# Designing an antibody Fv against a DUF721 domain-containing protein

The binder covers a mostly helical face of a DUF721 domain-containing protein, along with a neighboring loop and a little strand. Aromatic and aliphatic side chains lie there among charged ones.

Target sequence: MKRIKDILNSVIEDIGIKKRVEVAEFVNFAQDFFFRNFGEEITHLFVKKKVLFVGVKSPALRTELQMKKLYLINKVNQEFGKEVIEDIRFIRGK

Starting Fv: VH: QVQLQQPGAELVKPGASVKLSCKASGYTDPLDSMNWVKQRPGQGLEWIGNVLPGFSLKNYNEKFKNKATLTVDTSSSTAYMQLSSLTSDDSAFYYCVRQGSKGLEYWGQGTLVTVSA VL: EIVMTQAAPSVPVTPGESVSISCRSSKSLVAINGYSSLNWFLQRPGQSPQLLIYRGSNRASGVPDRFSGSGSETAFTLRTSRVEAEDVGVYYCMQSVQTPYTFGSGTKLELK

Predicted structure:
């Protein structure tokens, strides 16, 4: 019979693995979402602490996206089907 | 479900301008671009340009930059394309095409523009 | 601007046959997400174009599973098995990796 400590540690590890997979799937989805809508303006994306960072070439577009970020957060989470991120930061593109 | 309504035909004289309309029905998302495509009768397709109605973004094919002007009236869900200085080369079908999650998914029925003296 | 080439202007077919239509691009169509931004459209006589395939190989809504897309980077193929009368029309490829979006010249599928 396994100790309760060993069962709990296995459950925690499984939860951590599933969360990492979910974030990776979300990043792939978000790359497609932003590229489909804004094309070559989008240079790179990553998630850090529930914040999606999106590189945008044009300063003017970056400003417009930032002004509409609440709409974009809701749209991205809705289309993915889960609330993975809490915020989007539009940063300088490469 | 997106539906796009375009007038069926426009007859215009050389040197004039025409403003083509494309009224969207159903849900219109500010990220879904409105695109315009030219097709001369019996010939291929040319992308003219697009507008993202929720953003200050317009993209023009260089070929049409001095021919076409794209606008959107978000309050009426209507996109417009004005063609200026019309010649017989401008006689064609003009489609409005709304982008969906799968690309250029929703096509109007097209407006046949005929430029005739 | 990216040039899209469809070498065959027409392909005659007998109903029930399989057919392939080719498209080549002058530059890579691979987008940031790793998929090719290559689209296929069918324009039936007297109708607007209909999206068949997006992102190189994904079927659009309501498109029969006899249609499939394949290829990568610069060379692409649309295949339809068991051709039916409703498949008659002109098939266009289009790249959407960069503006201006550009179409191939079309390949007309004709029943014998």
């Amino acid at each position: 019979m396994k100790r309760i400590k060993d069962i709990l540690n296995s459950v925690i590890e499984d939860i951590g693995i599933k969360k990492r997979v979910e974030v990776a799937e979300f990043v792939n989805f978000a790359q497609d979402f932003f590229f489909r809508n804004f094309g070559e303006e989008i240079t790179h994306l990553f998630v850090k602490k529930k914040v999606l960072f999106v590189g945008v070439k044009s300063p003017a577009l970056r400003t417009e996206l930032q002004m509409k970020k609440l709409y974009l957060i809701n749209k991205v989470n809705q289309e993915f089907g889960k609330e993975v991120i809490e915020d989007i930061r539009f940063i300088r593109g490469k | 479900q997106v539906q796009l309504q375009q007038p069926g035909a426009e007859l215009v004289k050389p040197g004039a301008s025409v403003k083509l309309s494309c009224k969207a029905s159903g849900y219109t998302d500010p990220l879904d671009s409105m695109n315009w495509v030219k097709q001369r009768p019996g010939q291929g397709l040319e992308w003219i340009g697009n507008v993202l109605p929720g953003f200050s973004l317009k993209n023009y094919n260089e070929k049409f930059k001095n021919k076409a002007t794209l606008t959107v009236d978000t309050s009426s869900s209507t996109a417009y394309m004005q063609l200026s200085s019309l010649t017989s080369d401008d006689s064609a079908f003009y489609y409005c095409v709304r982008q969906g999650s799968k690309g250029l998914e929703y096509w109007g029925q097209g407006t046949l523009v005929t430029v005739s003296a | 601007e990216i040039v899209m080439t469809q070498a065959a202007p027409s392909v005659p077919v007998t109903p029930g046959e399989s057919v392939s239509i080719s498209c080549r691009s002058s530059k890579s169509l691979v987008a940031i997400n790793g998929y090719s931004s290559l689209n296929w459209f069918l324009q039936r006589p007297g109708q607007s174009p209909q999206l068949l395939i997006y992102r190189g190989s994904n079927r659009a809504s309501g498109v029969p599973d006899r249609f499939s897309g394949s290829g990568s980077e610069t060379a692409f193929t649309l295949r339809t098995s068991r051709v039916e009368a409703e498949d008659v029309g002109v098939y266009y490829c289009m790249q959407s990796v960069q503006t201006p979006y550009t179409f191939g010249s079309g390949t007309k599928l004709e029943l014998k």

Residues are numbered sequentially along each chain; binder residues are marked VH or VL, and all others are the target's. All structures here are modeled, so read every effect on binding as a prediction, not a measurement.

## 1. VH F55K

VH Phe55, in CDR-H2, rests against target Phe38, Glu64, Leu65 and Lys68. With lysine there, the design is far less likely to bind, by the model. No reliable pose emerges. The replacement probably strips cover from a hydrophobic patch while bringing positive charge near Lys68.

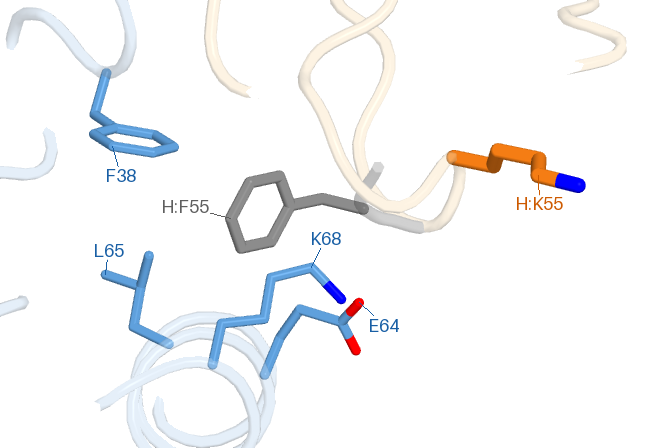
VH F55K beside target Phe38, Glu64, Leu65 and Lys68, with the old side chain gray, the new one orange and the target blue. These views use one predicted model apiece and draw its polar contacts as dashes; a bond that most other predictions lack is treated as absent in the text.

## 2. VH L31K/S56N

VH Leu31, in CDR-H1, nestles among target Phe33, Asn37, Phe38, Tyr71, Leu72 and Lys75, while VH Ser56 hydrogen-bonds to Glu64. The model finds the pair far less likely to bind and cannot place the Fv with confidence. Burying lysine in a largely nonpolar pocket is a plausible cause, though VH Asn56 may share the blame.

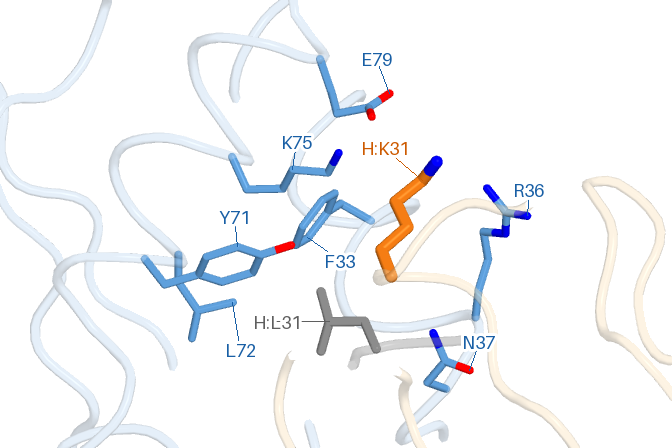
VH L31K with target Phe33, Asn37, Tyr71, Leu72 and Lys75.

## 3. VH Q99D

VH Gln99, in CDR-H3, hydrogen-bonds to the backbone of target Arg36. Aspartate makes binding less likely, by the model. The pose becomes uncertain, perhaps because a carboxylate cannot donate a hydrogen bond as the amide can.

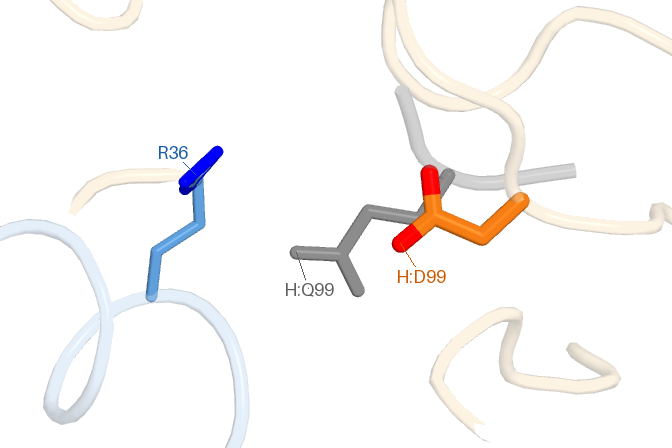
VH Q99D next to target Arg36.

## 4. VH P30R

VH Pro30, in CDR-H1, leans on target Tyr71. The arginine variant is more likely to bind, by the model, and becomes the best design so far. VH Arg30 touches the same tyrosine, so the contacts leave the gain unexplained.

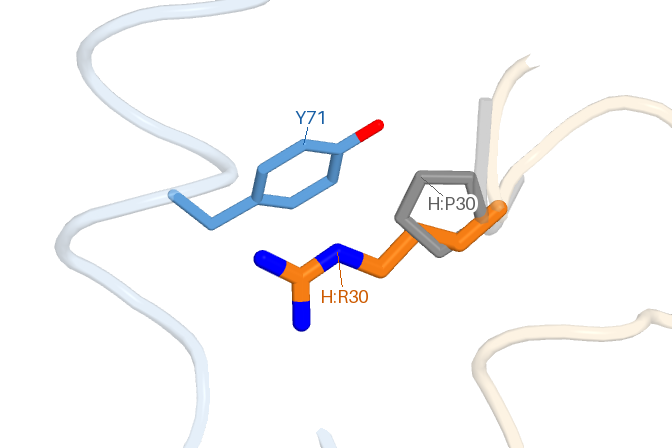
VH P30R against target Tyr71.

## 5. VL A31S

VL Ala31, in CDR-L1, sits against target Phe35. By the model, serine lowers the likelihood of binding. It still meets Phe35, now joined by VL Val97, but a hydroxyl may suit that ring less than a plain methyl does.

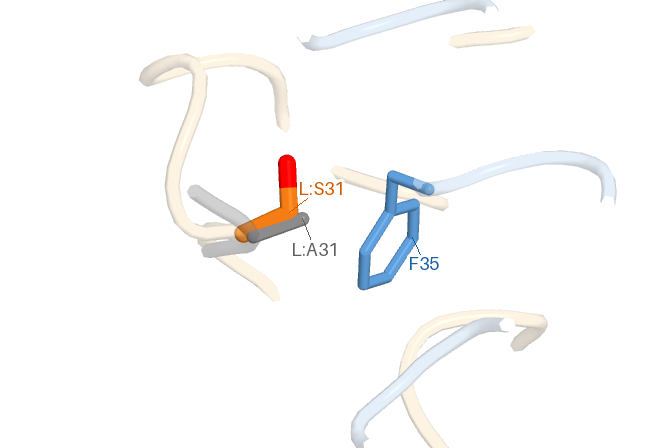
VL A31S beside target Phe35.

## 6. VL I32L

VL Ile32, also in CDR-L1, contacts target Phe35 and Ile42. The model rates the leucine version less likely to bind. VL Leu32 keeps Ile42 but trades Phe35 for Gln31, suggesting that isoleucine's branching fits the nonpolar surface better.

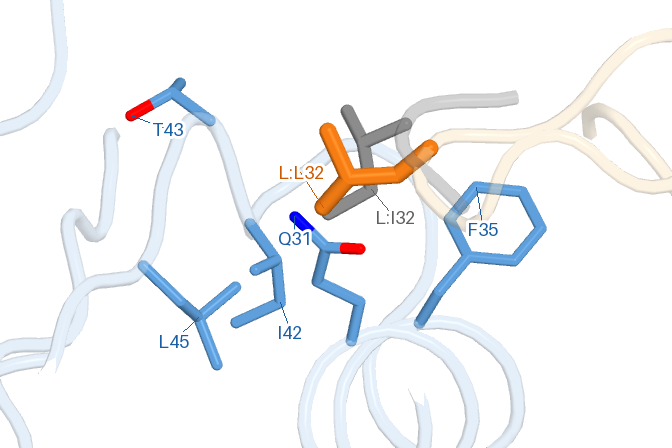
VL I32L among target Gln31, Phe35 and Ile42.

## 7. VH L57Y/S101K

VH Leu57, in CDR-H2, only grazes target Phe38, and VH Ser101, in CDR-H3, brushes Arg36. Together the replacements make the design more likely to bind, by the model, and both are carried forward. VH Tyr57 spreads over Phe38, Glu41 and Leu61, and VH Lys101 lightly touches Arg36 and Glu79, while VH Phe55 leaves Leu65. Broader packing and a favorable charge near Glu79 could each contribute.

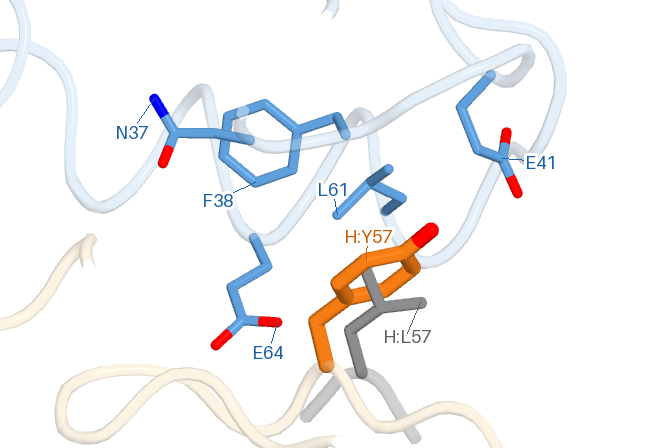
VH L57Y with target Phe38, Glu41 and Leu61.

## 8. VH Y57L/Q99E

This step takes VH Tyr57, lying on target Phe38, Glu41 and Leu61, back to leucine and replaces VH Gln99, the partner of the Arg36 backbone. Binding becomes far less likely, by the model. Both new residues make only glancing contact. Losing the ring's packing and the amide's hydrogen bond may both hurt.

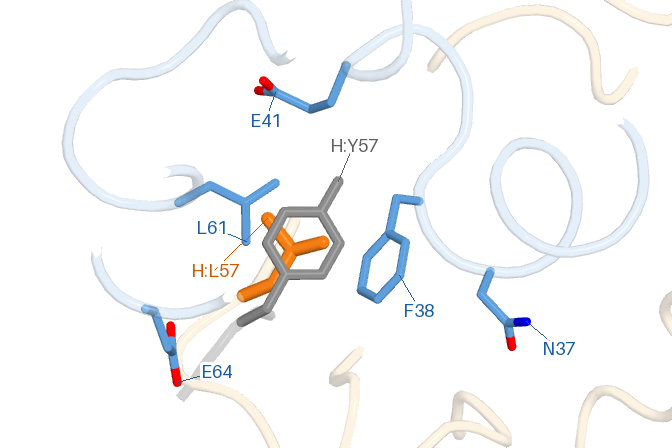
VH Y57L near target Phe38, Glu41, Leu61 and Glu64.

## 9. VH Y57L/K101Y

VH Tyr57 on target Phe38, Glu41 and Leu61 again becomes leucine, this time alongside a replacement of VH Lys101, which skims Arg36 and Glu79. The model judges this design less likely to bind. VH Leu57 scarcely reaches Phe38, VH Tyr101 just brushes Asp32 and Arg36, and VH Tyr27 loses a hydrogen bond to Lys75. Both changes from step 7 are gone, so their shares remain unresolved.

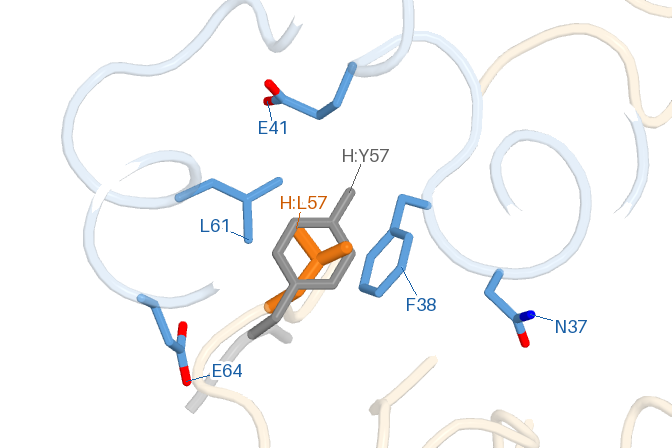
VH Y57L beside target Asn37, Phe38, Glu41 and Leu61.

## 10. VH F55I

VH Phe55 now contacts target Phe38, Glu64, Lys68 and Tyr71. With isoleucine, the Fv is far less likely to bind, by the model. VH Ile55 retains only Phe38 and Lys68, and VH Ser56 loses its backbone hydrogen bond to Glu64; new salt bridges elsewhere do not compensate. Taken with step 1, this suggests the site needs a broad ring, beyond hydrophobicity alone.

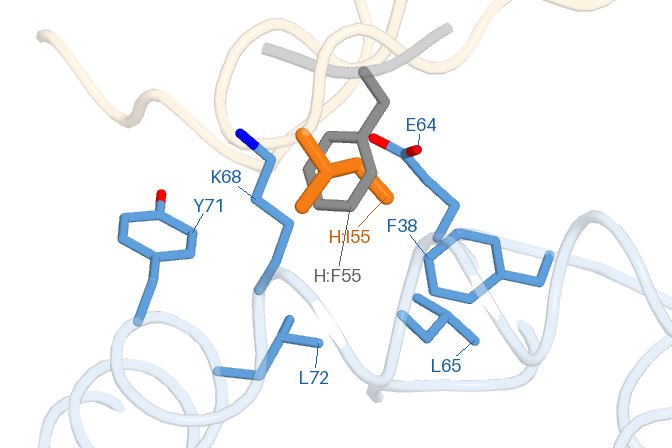
VH F55I among target Phe38, Glu64, Lys68 and Tyr71.

## 11. VL N33T

VL Asn33, in CDR-L1, hydrogen-bonds to target Asp32. Threonine leaves the design about as likely to bind, by the model, and is not kept. It lies against Asp32 and Phe35, packing that may offset the lost bond.

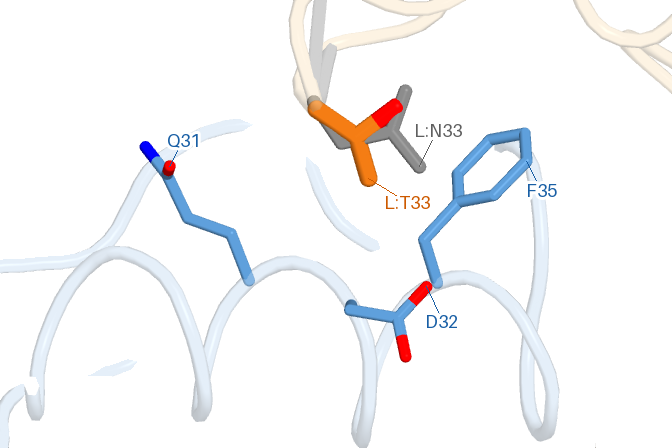
VL N33T with target Asp32 and Phe35.

## 12. VH G54F

VH Gly54, in CDR-H2, makes only faint contact with target Lys68 at this stage. Phenylalanine makes binding more likely, by the model, giving a new best design so far. Its ring lies on Lys68 and Tyr71, and its backbone hydrogen-bonds to Lys68. Nearby contacts shift both ways, but the gain plausibly comes from covering surface that glycine leaves bare.

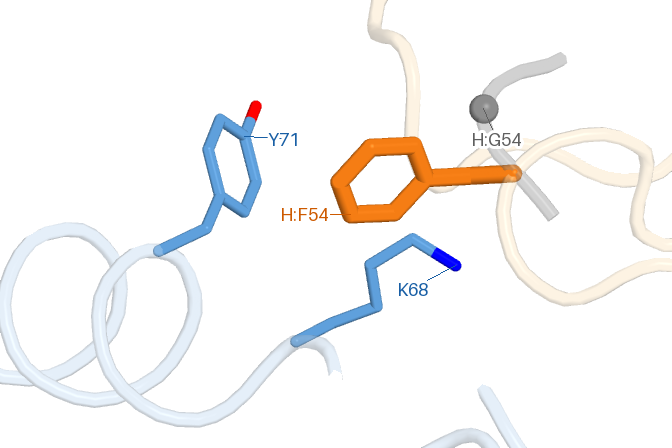
VH G54F against target Lys68 and Tyr71.

## 13. VL S37N/T99R

VL Ser37, in CDR-L1, grazes target Phe35, and VL Thr99, in CDR-L3, hydrogen-bonds to Glu40. The modeled likelihood of binding is essentially unchanged, so neither replacement stays. VL Asn37 remains peripheral, while VL Arg99 forms a salt bridge with Glu40 and a hydrogen bond to the Phe38 backbone. Such bonds on a loop may gain little over bonds to water.

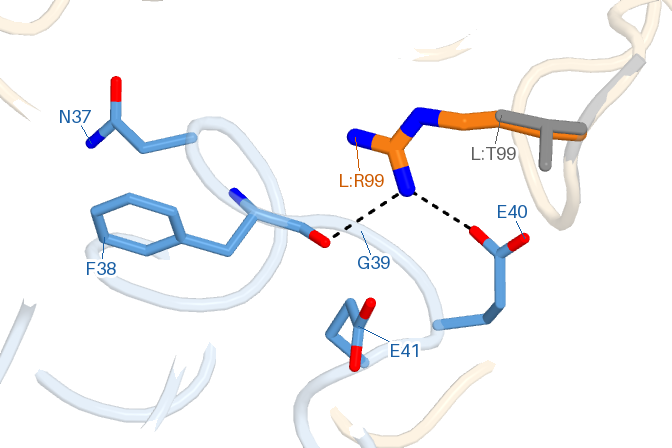
VL T99R near target Phe38 and Glu40.

## 14. VH L31F/Y57T

VH Leu31 sits among target Phe33, Asn37, Tyr71, Leu72 and Lys75; VH Tyr57 now hydrogen-bonds to Glu41 and rests on Ser58 and Leu61. By the model, this combination is less likely to bind. VH Phe31 occupies the pocket, but VH Arg30 loses Tyr71, VH Gln99 loses its bond to Arg36, and VH Thr57 hardly reaches the target. Crowding at one position or lost coverage at the other could be responsible.

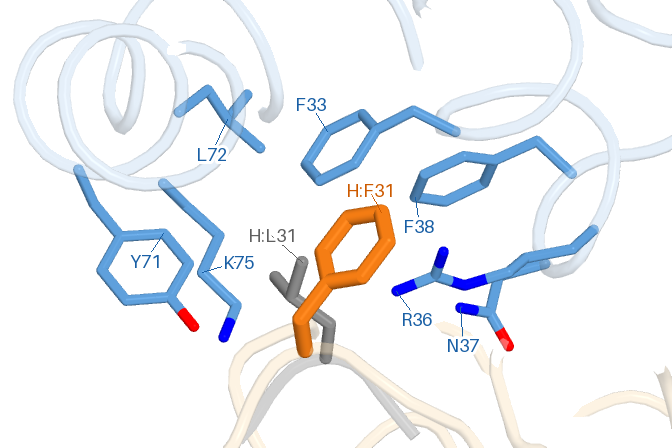
VH L31F with target Phe33, Arg36, Phe38, Tyr71 and Leu72.

## 15. VL N33K

VL Asn33 touches and hydrogen-bonds to target Asp32. Lysine leaves the design far less likely to bind, by the model. Instead of pairing with Asp32, it only brushes Gln31, and several VH contacts are lost. Since threonine is tolerated, length or charge probably matters more than the missing hydrogen bond.

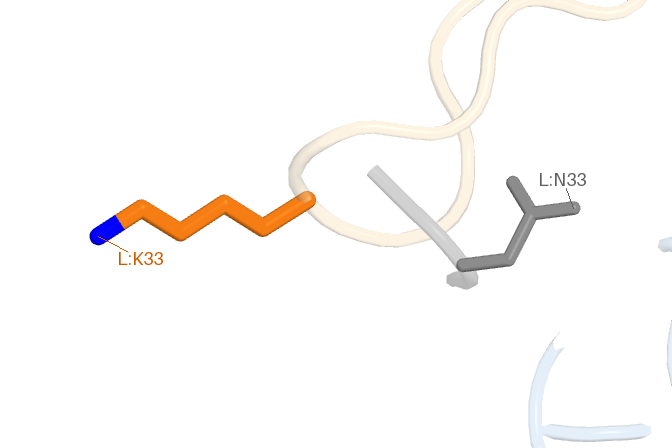
VL N33K, with the old binder laid onto the new pose and no target residue close enough to draw.

## 16. VL I32L/S96V

VL Ile32 contacts target Phe35 and Ile42, and VL Ser96, in CDR-L3, lies at the edge of Phe35. The model considers the pair less likely to bind. VL Val96 still makes little contact, and VL Leu32 again exchanges Phe35 for Gln31. Step 6 suggests that leucine alone could account for the decline.

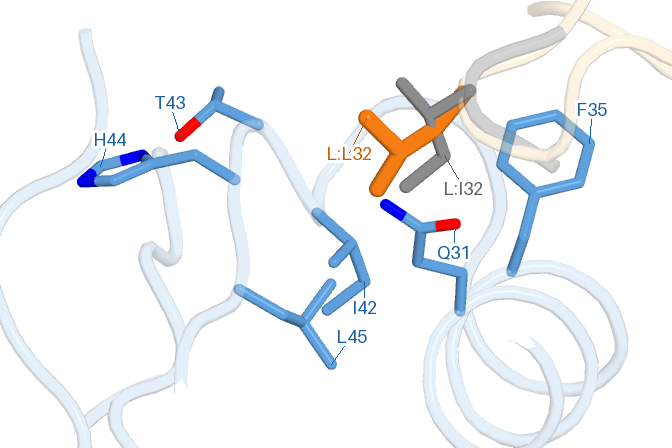
VL I32L beside target Gln31, Phe35 and Ile42.

## The resulting design

The best design overall carries VH P30R/G54F/L57Y/S101K, with VL unchanged. By the model, it is far more likely to bind than the starting Fv, and its interface is predicted with confidence.

Final Fv: VH: QVQLQQPGAELVKPGASVKLSCKASGYTDRLDSMNWVKQRPGQGLEWIGNVLPFFSYKNYNEKFKNKATLTVDTSSSTAYMQLSSLTSDDSAFYYCVRQGKKGLEYWGQGTLVTVSA VL: EIVMTQAAPSVPVTPGESVSISCRSSKSLVAINGYSSLNWFLQRPGQSPQLLIYRGSNRASGVPDRFSGSGSETAFTLRTSRVEAEDVGVYYCMQSVQTPYTFGSGTKLELK

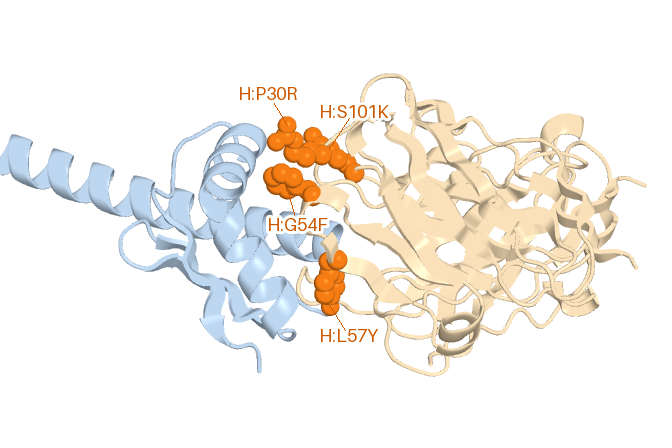
The whole complex, target pale blue and binder pale orange, with side chains that differ from the start as orange spheres.

## What this target wants

The predictions favor aromatic cover on the helical face: VH Phe55 over target Phe38, Leu65 and Lys68, and VH Phe54 on Lys68 and Tyr71. Beside them, they favor VH Arg30 on Tyr71 and keeping VH Leu31 in the pocket by Phe33 and Leu72. VH Tyr57 reaches Glu41 and Leu61, and VH Lys101 ends up in a salt bridge with Glu79. Like VH Leu31, these two are only tested alongside other replacements.

Elsewhere, the model prefers a neutral amide at VH Gln99 for the Arg36 backbone, nonpolar VL Ala31 and Ile32 on Phe35, and a small neutral residue, asparagine or threonine, at VL position 33 by Asp32.

The predictions argue against lysine or isoleucine at VH 55, acids at VH 99, and serine at VL 31, leucine at VL 32 or lysine at VL 33. An opposite charge nearby on the target is not enough to justify a charged replacement.